Recognition of Acinetobacter stercoris VirS by an antibody Fv

The surface covered by this antibody lay mainly on helices in the C-terminal half of the target, the HTH-type transcriptional regulator VirS from Acinetobacter stercoris. It combined charged side chains, exposed backbone groups and a nonpolar patch of tryptophan, phenylalanine and valine. All structures and binding effects described here were inferred by computation, and none was measured.

Target sequence: MFIEELNQNIIKSISENKPSIQYVSQAMGISVRVLQNKLKLLDTSFVDELSMIRKNLAYKYLQNTNLSISEIAVLLAYKEQPSFNRSFKQWTGVTPLEWRGFVA

Starting Fv: VH: QVQLQQSGSELVRPGASVKLSCKASGYTFTKYYMHWVKQRPGQGLEWIGTIVPKKGKAYYDEKFKNKATLTVDTSSSTAFMQLSSLTSEDSAVYFCTRFPPPGLNSDVPIYWGQGTLVTVSA VL: QAVVTQESALTTSPGETVTLTCRSSTGSVTRHMKLNWVQEKPDHFFTGLIGDATNRVPGVPARFSGSLIGHKAALTITGAQTEDESVYFCALFNITQGVFGGGTKLTVL

The predicted pose of the binder on its target:
Amino acid sequence: MFIEELNQNIIKSISENKPSIQYVSQAMGISVRVLQNKLKLLDTSFVDELSMIRKNLAYKYLQNTNLSISEIAVLLAYKEQPSFNRSFKQWTGVTPLEWRGFVA
Amino acid sequence: QVQLQQSGSELVRPGASVKLSCKASGYTFTKYYMHWVKQRPGQGLEWIGTIVPKKGKAYYDEKFKNKATLTVDTSSSTAFMQLSSLTSEDSAVYFCTRFPPPGLNSDVPIYWGQGTLVTVSA
Amino acid sequence: QAVVTQESALTTSPGETVTLTCRSSTGSVTRHMKLNWVQEKPDHFFTGLIGDATNRVPGVPARFSGSLIGHKAALTITGAQTEDESVYFCALFNITQGVFGGGTKLTVL
């Protein structure tokens, strides 16, 4: 229930290029502090949950070879491709381009 | 039926090299990653590295990057690990293990080879 | 550099429910890496039990289940049997890294 609502609002915030805890908490009708406390009880954080959603979306987009890496970075609400590359490498150990070459 | 058949045990002298093999069958070799793992007697497991067969790209734990070399022959569906400059610390059982590609599905069938014993005489 | 922590030993009895735990020293690493449970039987026989934290490998008995809540993974054996006496390893992998826990020796008395 809470996690499903959080995930839906994080996905929406990505599509609107505003993936921040302030934007998501406002969309959920709760304060940032309440959101942080609920996540702490679940042994997680907003940054962690955003990262998991971005990672799963990235896997999906990368399988579509018609999308460039820079286009995927924009779809995931990164300001620039190098930021996406660094995050993806932190998550998986390789760059998005390398992953695409191993899988797609 | 997935099988990972590893080469037979090796008895080698210090300073020599040895090349171990892991022949895969029952699946598309280039669609999965192969990890190599070391187990010394009475001890836990250490990760050596990963080979990506589609590209022949290998990644190593820092401890092993000057010890192990991972390669593949996709035409024979075989992964190889060469261990160089052998010492008594390299005496162990070595396993290949197949893991699914990250991100494509949540089904994670883990298959292990039977292991290859390497004994460095000292 | 991640360190994976497991109980060194646990004792249970036939029919009891027992839970083995696995936690990484860097919690986000646990969530991003594929977490697996592997059983070591005699003579270096390793078999996968649980992949991606919760996915039971086909052929593994239903009494084995995996969970991941936050940064803590668990392997639960519901109704332990004497044949479950083994060493259980937690393993974290991605493409470029792998880390094993020290293993939990489960004794079933």
């Amino acid at each position: 229930m809470f996690i499903e609502e959080l995930n839906q609002n994080i996905i929406k915030s990505i599509s609107e290029n505003k993936p921040s805890i302030q934007y998501v908490s406002q969309a959920m009708g709760i304060s940032v502090r309440v959101l942080q406390n609920k996540l702490k009880l679940l042994d997680t954080s907003f940054v962690d949950e955003l990262s998991m959603i971005r990672k799963n979306l990235a896997y999906k987009y990368l399988q579509n070879t018609n999308l460039s890496i820079s286009e995927i970075a924009v779809l995931l609400a990164y300001k620039e491709q190098p930021s996406f590359n660094r995050s993806f490498k932190q998550w998986t150990g390789v760059t998005p381009l390398e992953w695409r070459g191993f899988v797609a | 039926q997935v099988q990972l058949q590893q080469s037979g045990s090796e008895l080698v002298r210090p300073g020599a090299s040895v090349k171990l093999s892991c022949k895969a069958s029952g699946y598309t070799f280039t669609k999965y990653y192969m990890h190599w793992v070391k187990q010394r007697p009475g001890q836990g497991l250490e990760w050596i590295g990963t080979i990506v067969p589609k590209k022949g790209k290998a990644y190593y734990d820092e401890k092993f990057k000057n010890k192990a070399t991972l390669t593949v022959d996709t035409s024979s569906s075989t992964a190889f690990m060469q261990l160089s400059s052998l010492t008594s610390e390299d005496s162990a059982v070595y396993f290949c293990t197949r893991f699914p590609p990250p991100g494509l599905n949540s089904d994670v069938p883990i298959y292990w080879g039977q292991g290859t014993l390497v004994t460095v005489s000292a | 550099q991640a360190v994976v922590t497991q109980e060194s030993a646990l004792t249970t009895s036939p029919g009891e429910t027992v839970t083995l735990t696995c936690r990484s020293s860097t919690g986000s690493v646990t969530r991003h890496m594929k977490l697996n449970w592997v059983q070591e039987k005699p003579d270096h026989f390793f078999t996968g039990l649980i992949g991606d934290a919760t996915n039971r490998v086909p052929g593994v008995p239903a009494r084995f289940s995996g969970s991941l809540i936050g940064h803590k993974a668990a392997l639960t054996i519901t109704g332990a049997q004497t044949e479950d006496e083994s060493v259980y390893f937690c393993a974290l992998f991605n493409i470029t890294q792998g880390v094993f826990g020290g293993g939990t020796k489960l004794t079933v008395l």

Numbering is sequential along each chain. H: and L: mark the antibody's heavy and light chains, and unprefixed residues belong to the target.

In the starting model, CDR-H2 gathered around Phe102, CDR-H3 lay against Gln63, Trp99 and Val103, and CDR-L3 followed Thr92, Gly93 and Val94. CDR-L1 and the nearby framework covered a more polar stretch from Asp43 to Lys55.

The first variant was H:K57M/L:N94M. H:Lys57 had grazed Phe102, while L:Asn94 had rested against Thr92 and hydrogen-bonded to its backbone. Predicted affinity worsened sharply relative to the starting design, and no reliable complex emerged. Methionine cannot reproduce the amide's hydrogen bond, although either mutation could have been responsible.

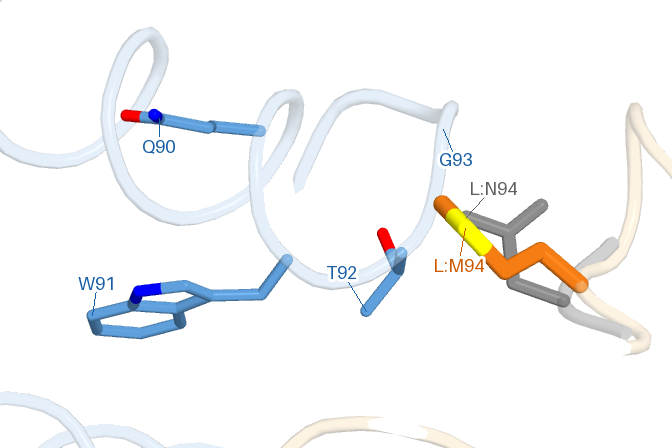
L:N94M near Trp91, Thr92 and Gly93, with the old side chain gray, the new one orange and target residues blue. Throughout, dashed lines are the polar contacts of just the one model drawn; some don't hold up in repeat predictions, and the text doesn't count them.

H:P101T/H:G103D altered two CDR-H3 residues that had lightly touched Val103 and Tyr59, respectively. Computed affinity decreased. H:Asp103 met Trp99, but H:Thr101 found no lasting partner and H:Leu104 lost Val103. Polar side chains may have suited this largely nonpolar patch poorly.

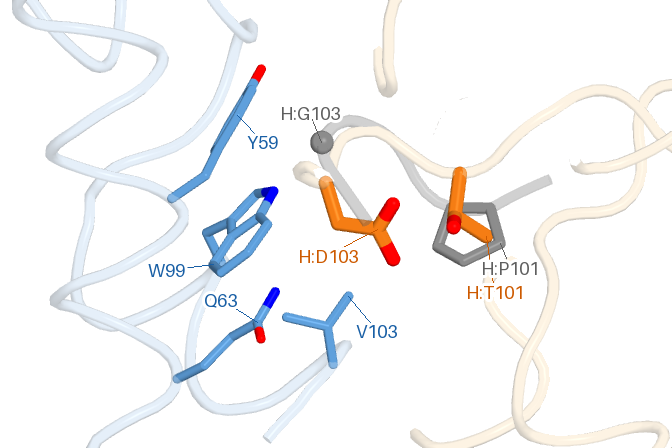
H:P101T/H:G103D near Tyr59, Gln63, Trp99 and Val103.

In H:L104Y/L:R31K, the original leucine had contacted Gln63, Trp99 and Val103. The arginine had hydrogen-bonded to Thr44, formed a salt bridge with Glu49 and leaned on Met52. Computationally, the variant bound less favorably than the best design so far. L:Lys31 preserved those interactions and added a backbone hydrogen bond to Lys55, whereas H:Tyr104 kept only Val103, making the bulky ring the likelier cause.

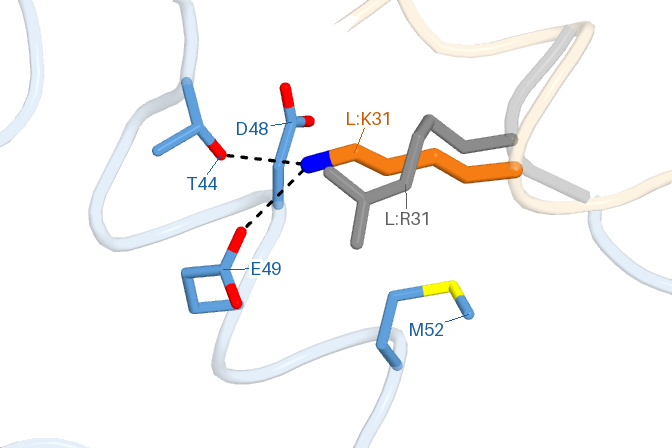
L:R31K near Thr44, Asp48, Glu49 and Met52.

L:N94Q lengthened the amide side chain that had bonded to the Thr92 backbone. This mutation was predicted to leave the antibody far less able to bind, and the complex could not be modelled with confidence. Since only one methylene group had been added, the site appeared to demand a particular size and reach.

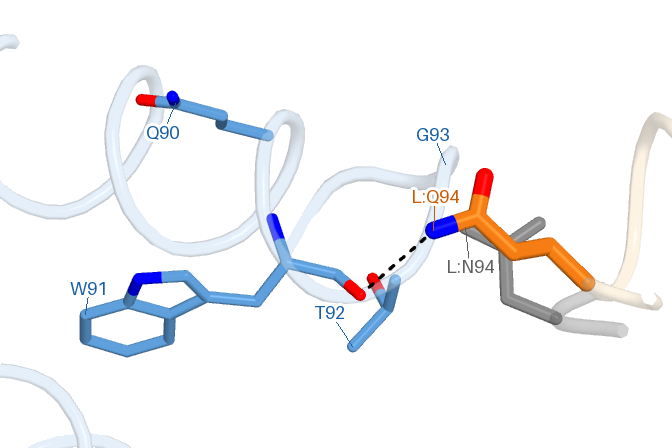
L:N94Q near Gln90, Trp91, Thr92 and Gly93.

H:P102N/L:S28A replaced a proline whose backbone had bonded to Trp99 and a serine that had brushed Asp48. Against the best design so far, it likely lost on binding. H:Asn102 touched Thr92 instead of Trp99, and L:Ala28 made no persistent contact. H:Tyr33 gained Val103, but H:Leu104 lost it, L:Arg31 lost Thr44 and L:His32 lost Trp91. These scattered changes suggested a shifted fit that could not be assigned to either mutation.

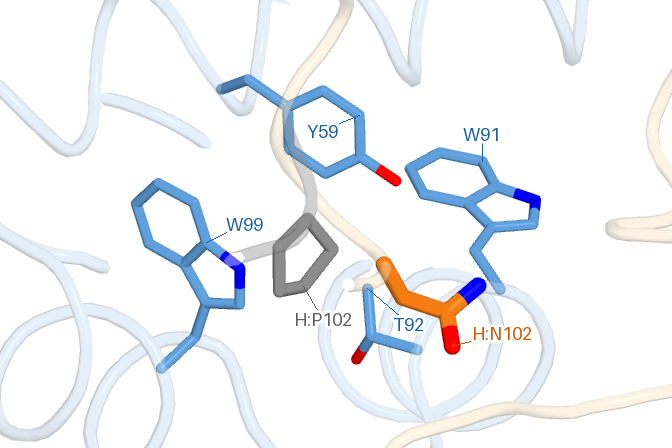
H:P102N near Tyr59, Trp91, Thr92 and Trp99.

H:G103R/L:N94M changed the glycine beside Tyr59 and the asparagine bonded to Thr92. Predicted affinity fell steeply, and no dependable binding mode was found. The earlier replacements of L:Asn94 had behaved similarly, so the arginine's own effect remained unknown.

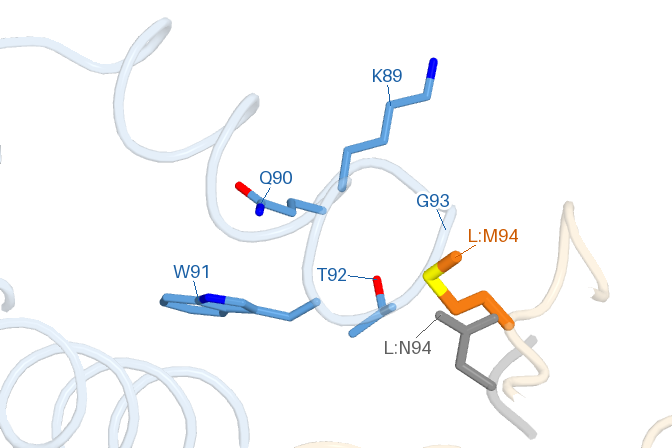
L:N94M near Lys89, Gln90, Trp91, Thr92 and Gly93.

H:Y33I/L:N94H exchanged a tyrosine at the edge of Phe102 and Val103, together with the asparagine at Thr92. Modelled affinity decreased. L:His94 stayed against Thr92 without the hydrogen bond, H:Ile33 had no stable contact, and H:Pro102 reached Thr92. H:Leu104 lost Val103, L:His32 lost Trp91, and L:His71 lost its backbone bond to Asp43. A compact polar ring may have been an imperfect substitute for asparagine, though the tyrosine's removal could also have mattered.

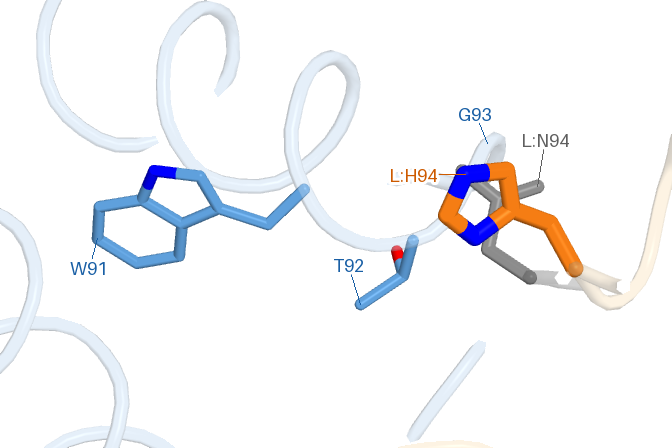
L:N94H near Trp91, Thr92 and Gly93.

H:G103Y/L:N94F placed aromatic rings where glycine had skimmed Tyr59 and asparagine had bonded to Thr92. In the calculations, it bound much less favorably than the best design so far and adopted no trustworthy orientation. Crowding at either site, or the absent amide, could have accounted for this.

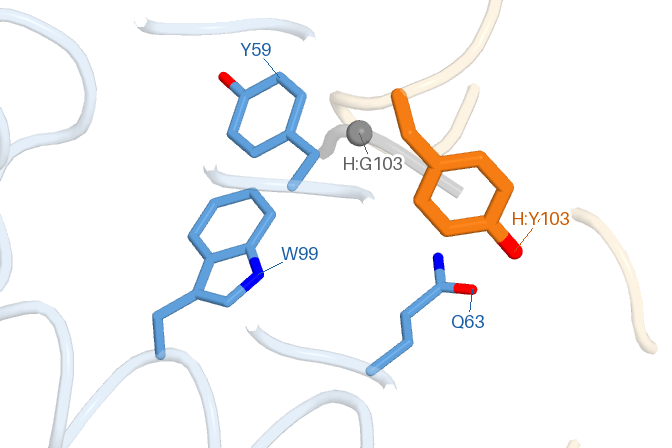
H:G103Y near Tyr59, Gln63 and Trp99.

H:P102R/H:L104S replaced the proline bonded to Trp99 and the leucine spanning Gln63, Trp99 and Val103. The variant was expected to be less able to bind. H:Arg102 lay against Trp99 without the backbone bond, and H:Ser104 made no sustained contact. Serine was probably too small and polar to cover the leucine's patch, although the two losses could not be separated.

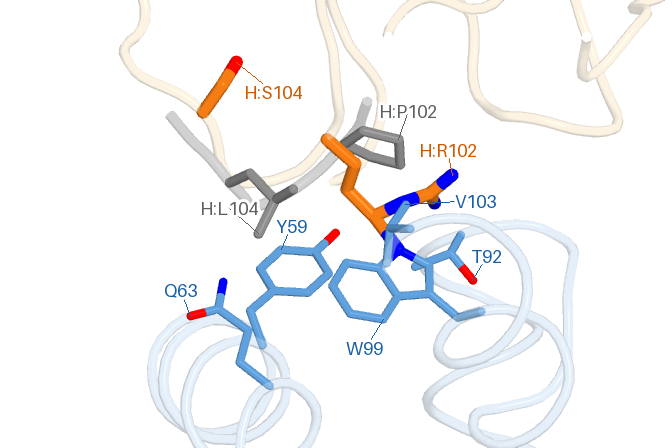
H:P102R/H:L104S near Tyr59, Gln63, Thr92, Trp99 and Val103.

H:P102N was then tried alone, at the position whose backbone had bonded to Trp99. It likely tied with the best design so far on binding and was not retained. Asparagine kept the bond, which both less favorable variants at this position had lacked. The backbone interaction thus seemed more important than the proline ring, and the earlier decline appeared to involve L:S28A, alone or in combination.

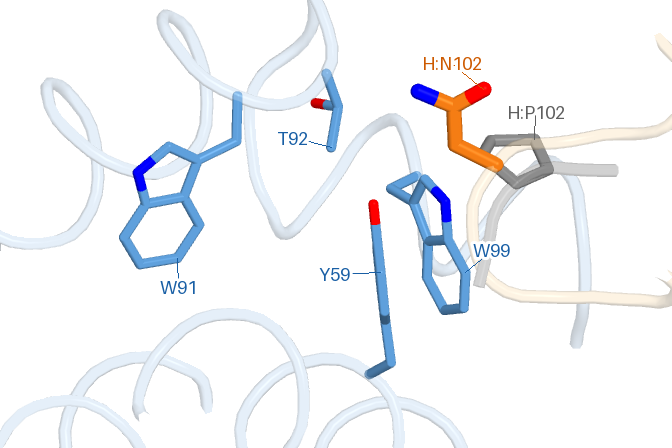
H:P102N near Tyr59, Trp91, Thr92 and Trp99.

In H:K54R/L:I95R, the lysine had bonded to the backbone of the terminal Ala104, and the isoleucine had nestled against Val94 and Phe102. Predicted affinity worsened greatly, with no convincing complex. H:K54R conserved charge, so a new charge against those two nonpolar residues was the more plausible, though unisolated, cause.

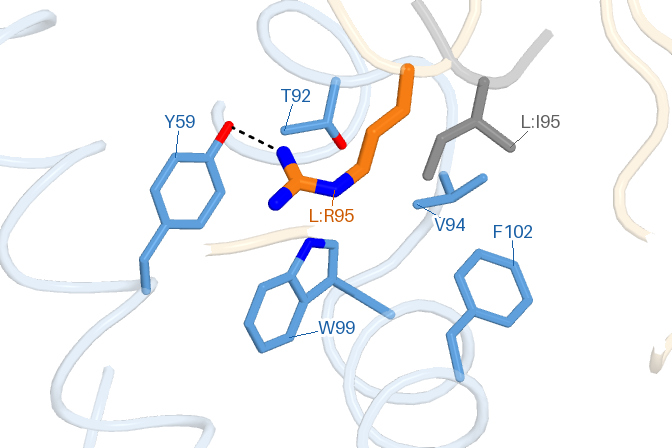
L:I95R near Thr92, Val94, Trp99 and Phe102.

H:P101I replaced the proline that had just reached Val103. Computed affinity increased, and this variant became the best design so far. Isoleucine lightly touched Trp99, Phe102 and Val103. Its branched hydrocarbon may have complemented the patch better than proline or the polar threonine tried earlier. Removing the ring may also have let the loop adjust, since the H:Gly103 backbone now bonded to Gln63.

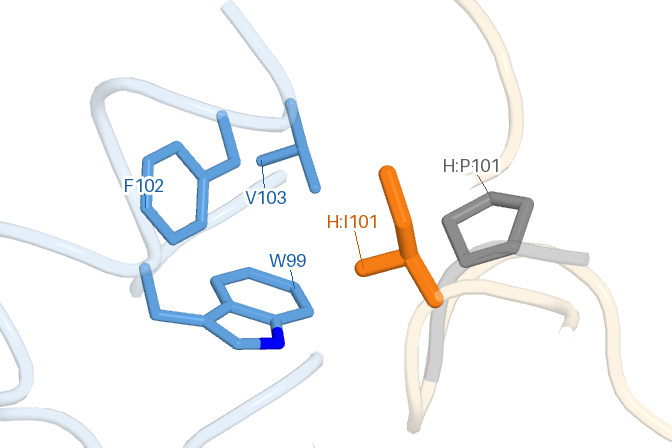
H:P101I near Trp99, Phe102 and Val103.

On this background, H:G103P replaced the glycine bonded to Gln63. Computationally, it bound less favorably than the best design so far. Proline contacted Tyr59, Gln63 and Trp99, and H:Lys54 gained Phe102, but the Gln63 bond disappeared, H:Leu104 lost Val103 and L:Arg31 lost Thr44. Proline lacks a backbone NH and restricts loop geometry. As with the other replacements here, glycine's smallness and flexibility may have been missed.

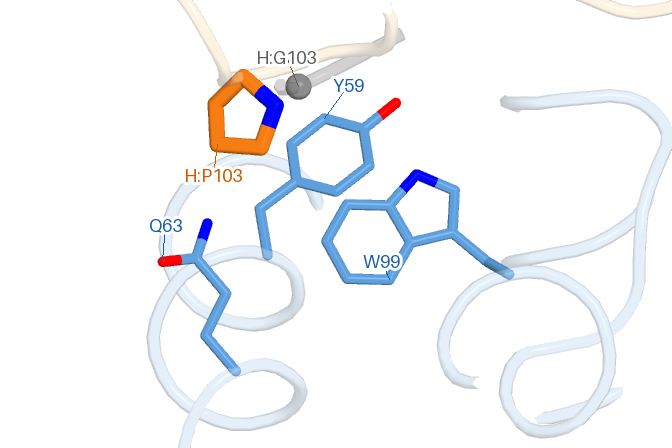
H:G103P near Tyr59, Gln63 and Trp99.

L:H32T/L:K34S changed a histidine that had contacted Ser51, Met52, Lys55 and Trp91, with a hydrogen bond to Lys55, and a lysine with no regular partner. The variant was predicted to bind about equally well and was set aside. L:Thr32 kept Trp91 and bonded to Lys55 through the backbone, while L:Ser34 remained unengaged. L:Arg31 traded its Thr44 bond for a backbone bond to Lys55, L:His71 bonded to Asp48, and H:Ile101 settled against Trp99. These gains may have offset threonine's smaller footprint.

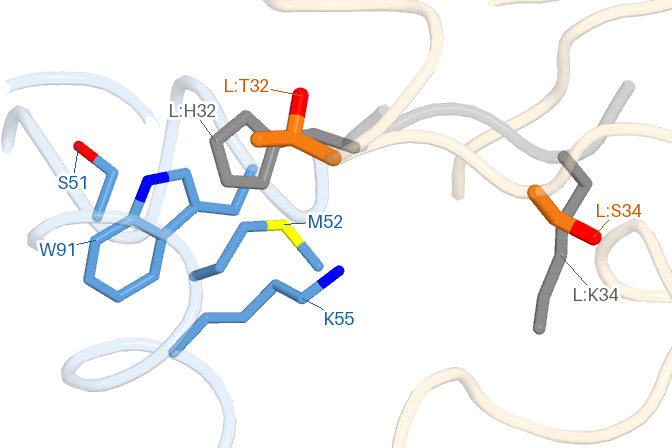
L:H32T/L:K34S near Ser51, Met52, Lys55 and Trp91.

H:L104Y/L:I95K replaced the leucine against Val103 and the isoleucine against Val94 and Phe102. Compared with the best design so far, it likely lost heavily on binding, and its placement was uncertain. Tyrosine had previously been compatible with a defined complex, so suspicion again fell on a charge at L:95.

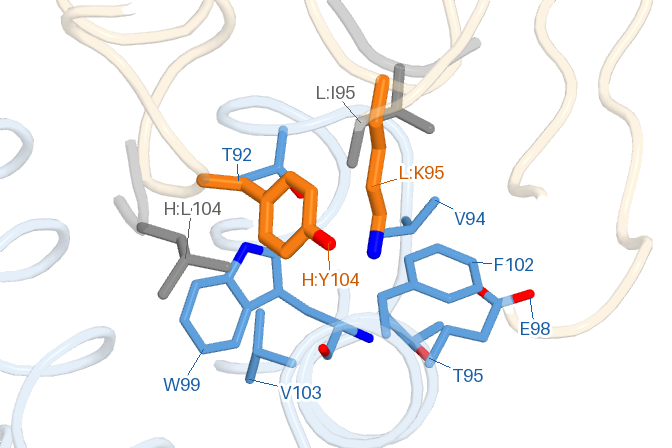
H:L104Y/L:I95K, laid onto the earlier design's pose, near Val94, Trp99, Phe102 and Val103.

H:K55A/L:T96S shortened a lysine lying across Gly101 and Phe102 and a threonine resting on Gly93. Predicted affinity improved, and both mutations joined H:P101I in the best design so far. H:Ala55 retained Phe102, and L:Ser96 stayed against Gly93 while gaining a hydrogen bond to its backbone, although L:Arg31 lost Thr44. Serine may have aligned its hydroxyl more freely, and alanine removed a flexible charge beside an aromatic ring, but neither was tested alone.

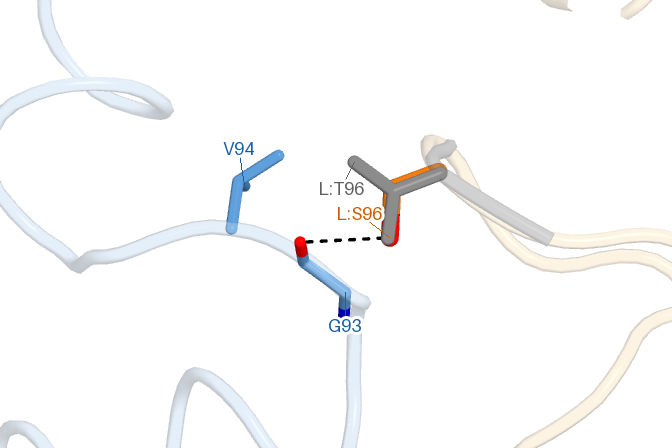
L:T96S near Gly93 and Val94.

H:K54T/H:Y59H changed the lysine bonded to the Ala104 backbone and the tyrosine covering Val94 and Phe102. Computed affinity decreased greatly. H:Thr54 only brushed Phe102, and H:His59 only skimmed Gly93 and Val94. H:Lys57 left Phe102 for a salt bridge with Glu98, while H:Leu104 gained Trp99 and L:Val29 gained Gln90. These additions apparently could not make up for the lost terminal bond and weakened enclosure of Phe102.

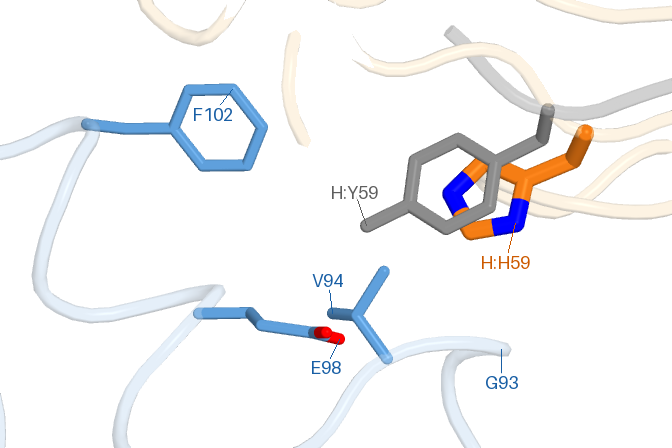
H:Y59H near Gly93, Val94, Glu98 and Phe102.

L:H32T alone replaced the histidine, which by then bonded to Ser51 and Lys55 and also contacted Met52 and Trp91. The antibody was predicted to be less able to bind than the best design so far. Threonine only grazed Gln90 and Trp91, and L:Arg31 lost Met52. The small side chain probably underfilled the site, and its earlier tolerance may have depended on L:K34S or on the different background.

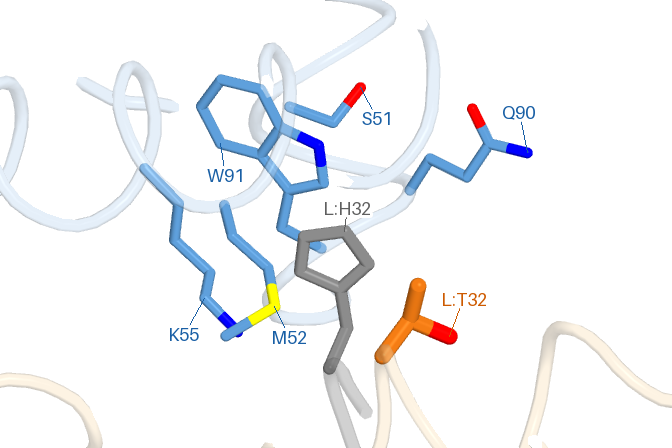
L:H32T near Ser51, Met52, Lys55, Gln90 and Trp91.

The best design overall carried H:K55A/H:P101I/L:T96S. It was predicted to bind far better than the starting design, through a confidently modelled interface.

Final Fv: VH: QVQLQQSGSELVRPGASVKLSCKASGYTFTKYYMHWVKQRPGQGLEWIGTIVPKAGKAYYDEKFKNKATLTVDTSSSTAFMQLSSLTSEDSAVYFCTRFPIPGLNSDVPIYWGQGTLVTVSA VL: QAVVTQESALTTSPGETVTLTCRSSTGSVTRHMKLNWVQEKPDHFFTGLIGDATNRVPGVPARFSGSLIGHKAALTITGAQTEDESVYFCALFNISQGVFGGGTKLTVL

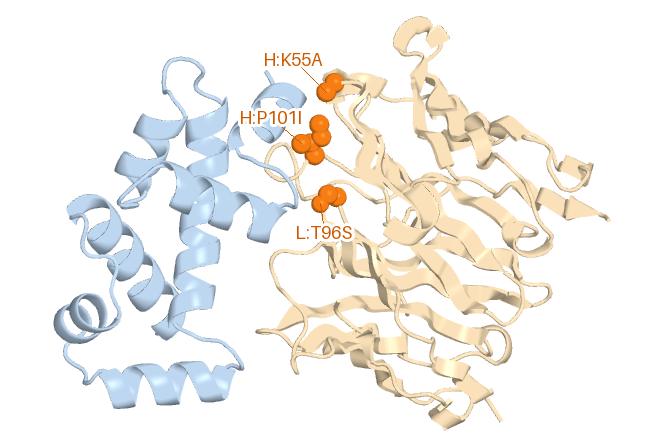
The final complex, with the target pale blue, the binder pale orange and side chains that differ from the start as orange spheres.

The predictions favored close nonpolar cover of Val94, Phe102 and Val103. H:Val52, H:Ala55, H:Lys57 and H:Tyr59 surrounded Phe102, while branched aliphatic side chains at H:101, H:104 and L:95 covered the rest of the patch. Variants with a charge at L:95, or with tyrosine or serine at H:104, fared worse, though always alongside another mutation.

Around this patch, the models favored short side chains and bonds involving backbone groups: serine at L:96 for Gly93, glycine at H:103 for Gln63, and a residue at H:102 that preserved the Trp99 bond. The long lysine at H:54 reached the Ala104 backbone. Asparagine was preferred at L:94, although in the final model it only lay against Thr92, whose backbone bonded to that of L:Ile95. On the polar flank, the preferred arrangement was a positive charge at L:31 for Glu49 and histidine at L:32 for Ser51, Met52, Lys55 and Trp91. Above all, the predictions argued against enlarging L:Asn94, introducing charge at L:95, or giving up both the Ala104 bond and the tyrosine over Phe102.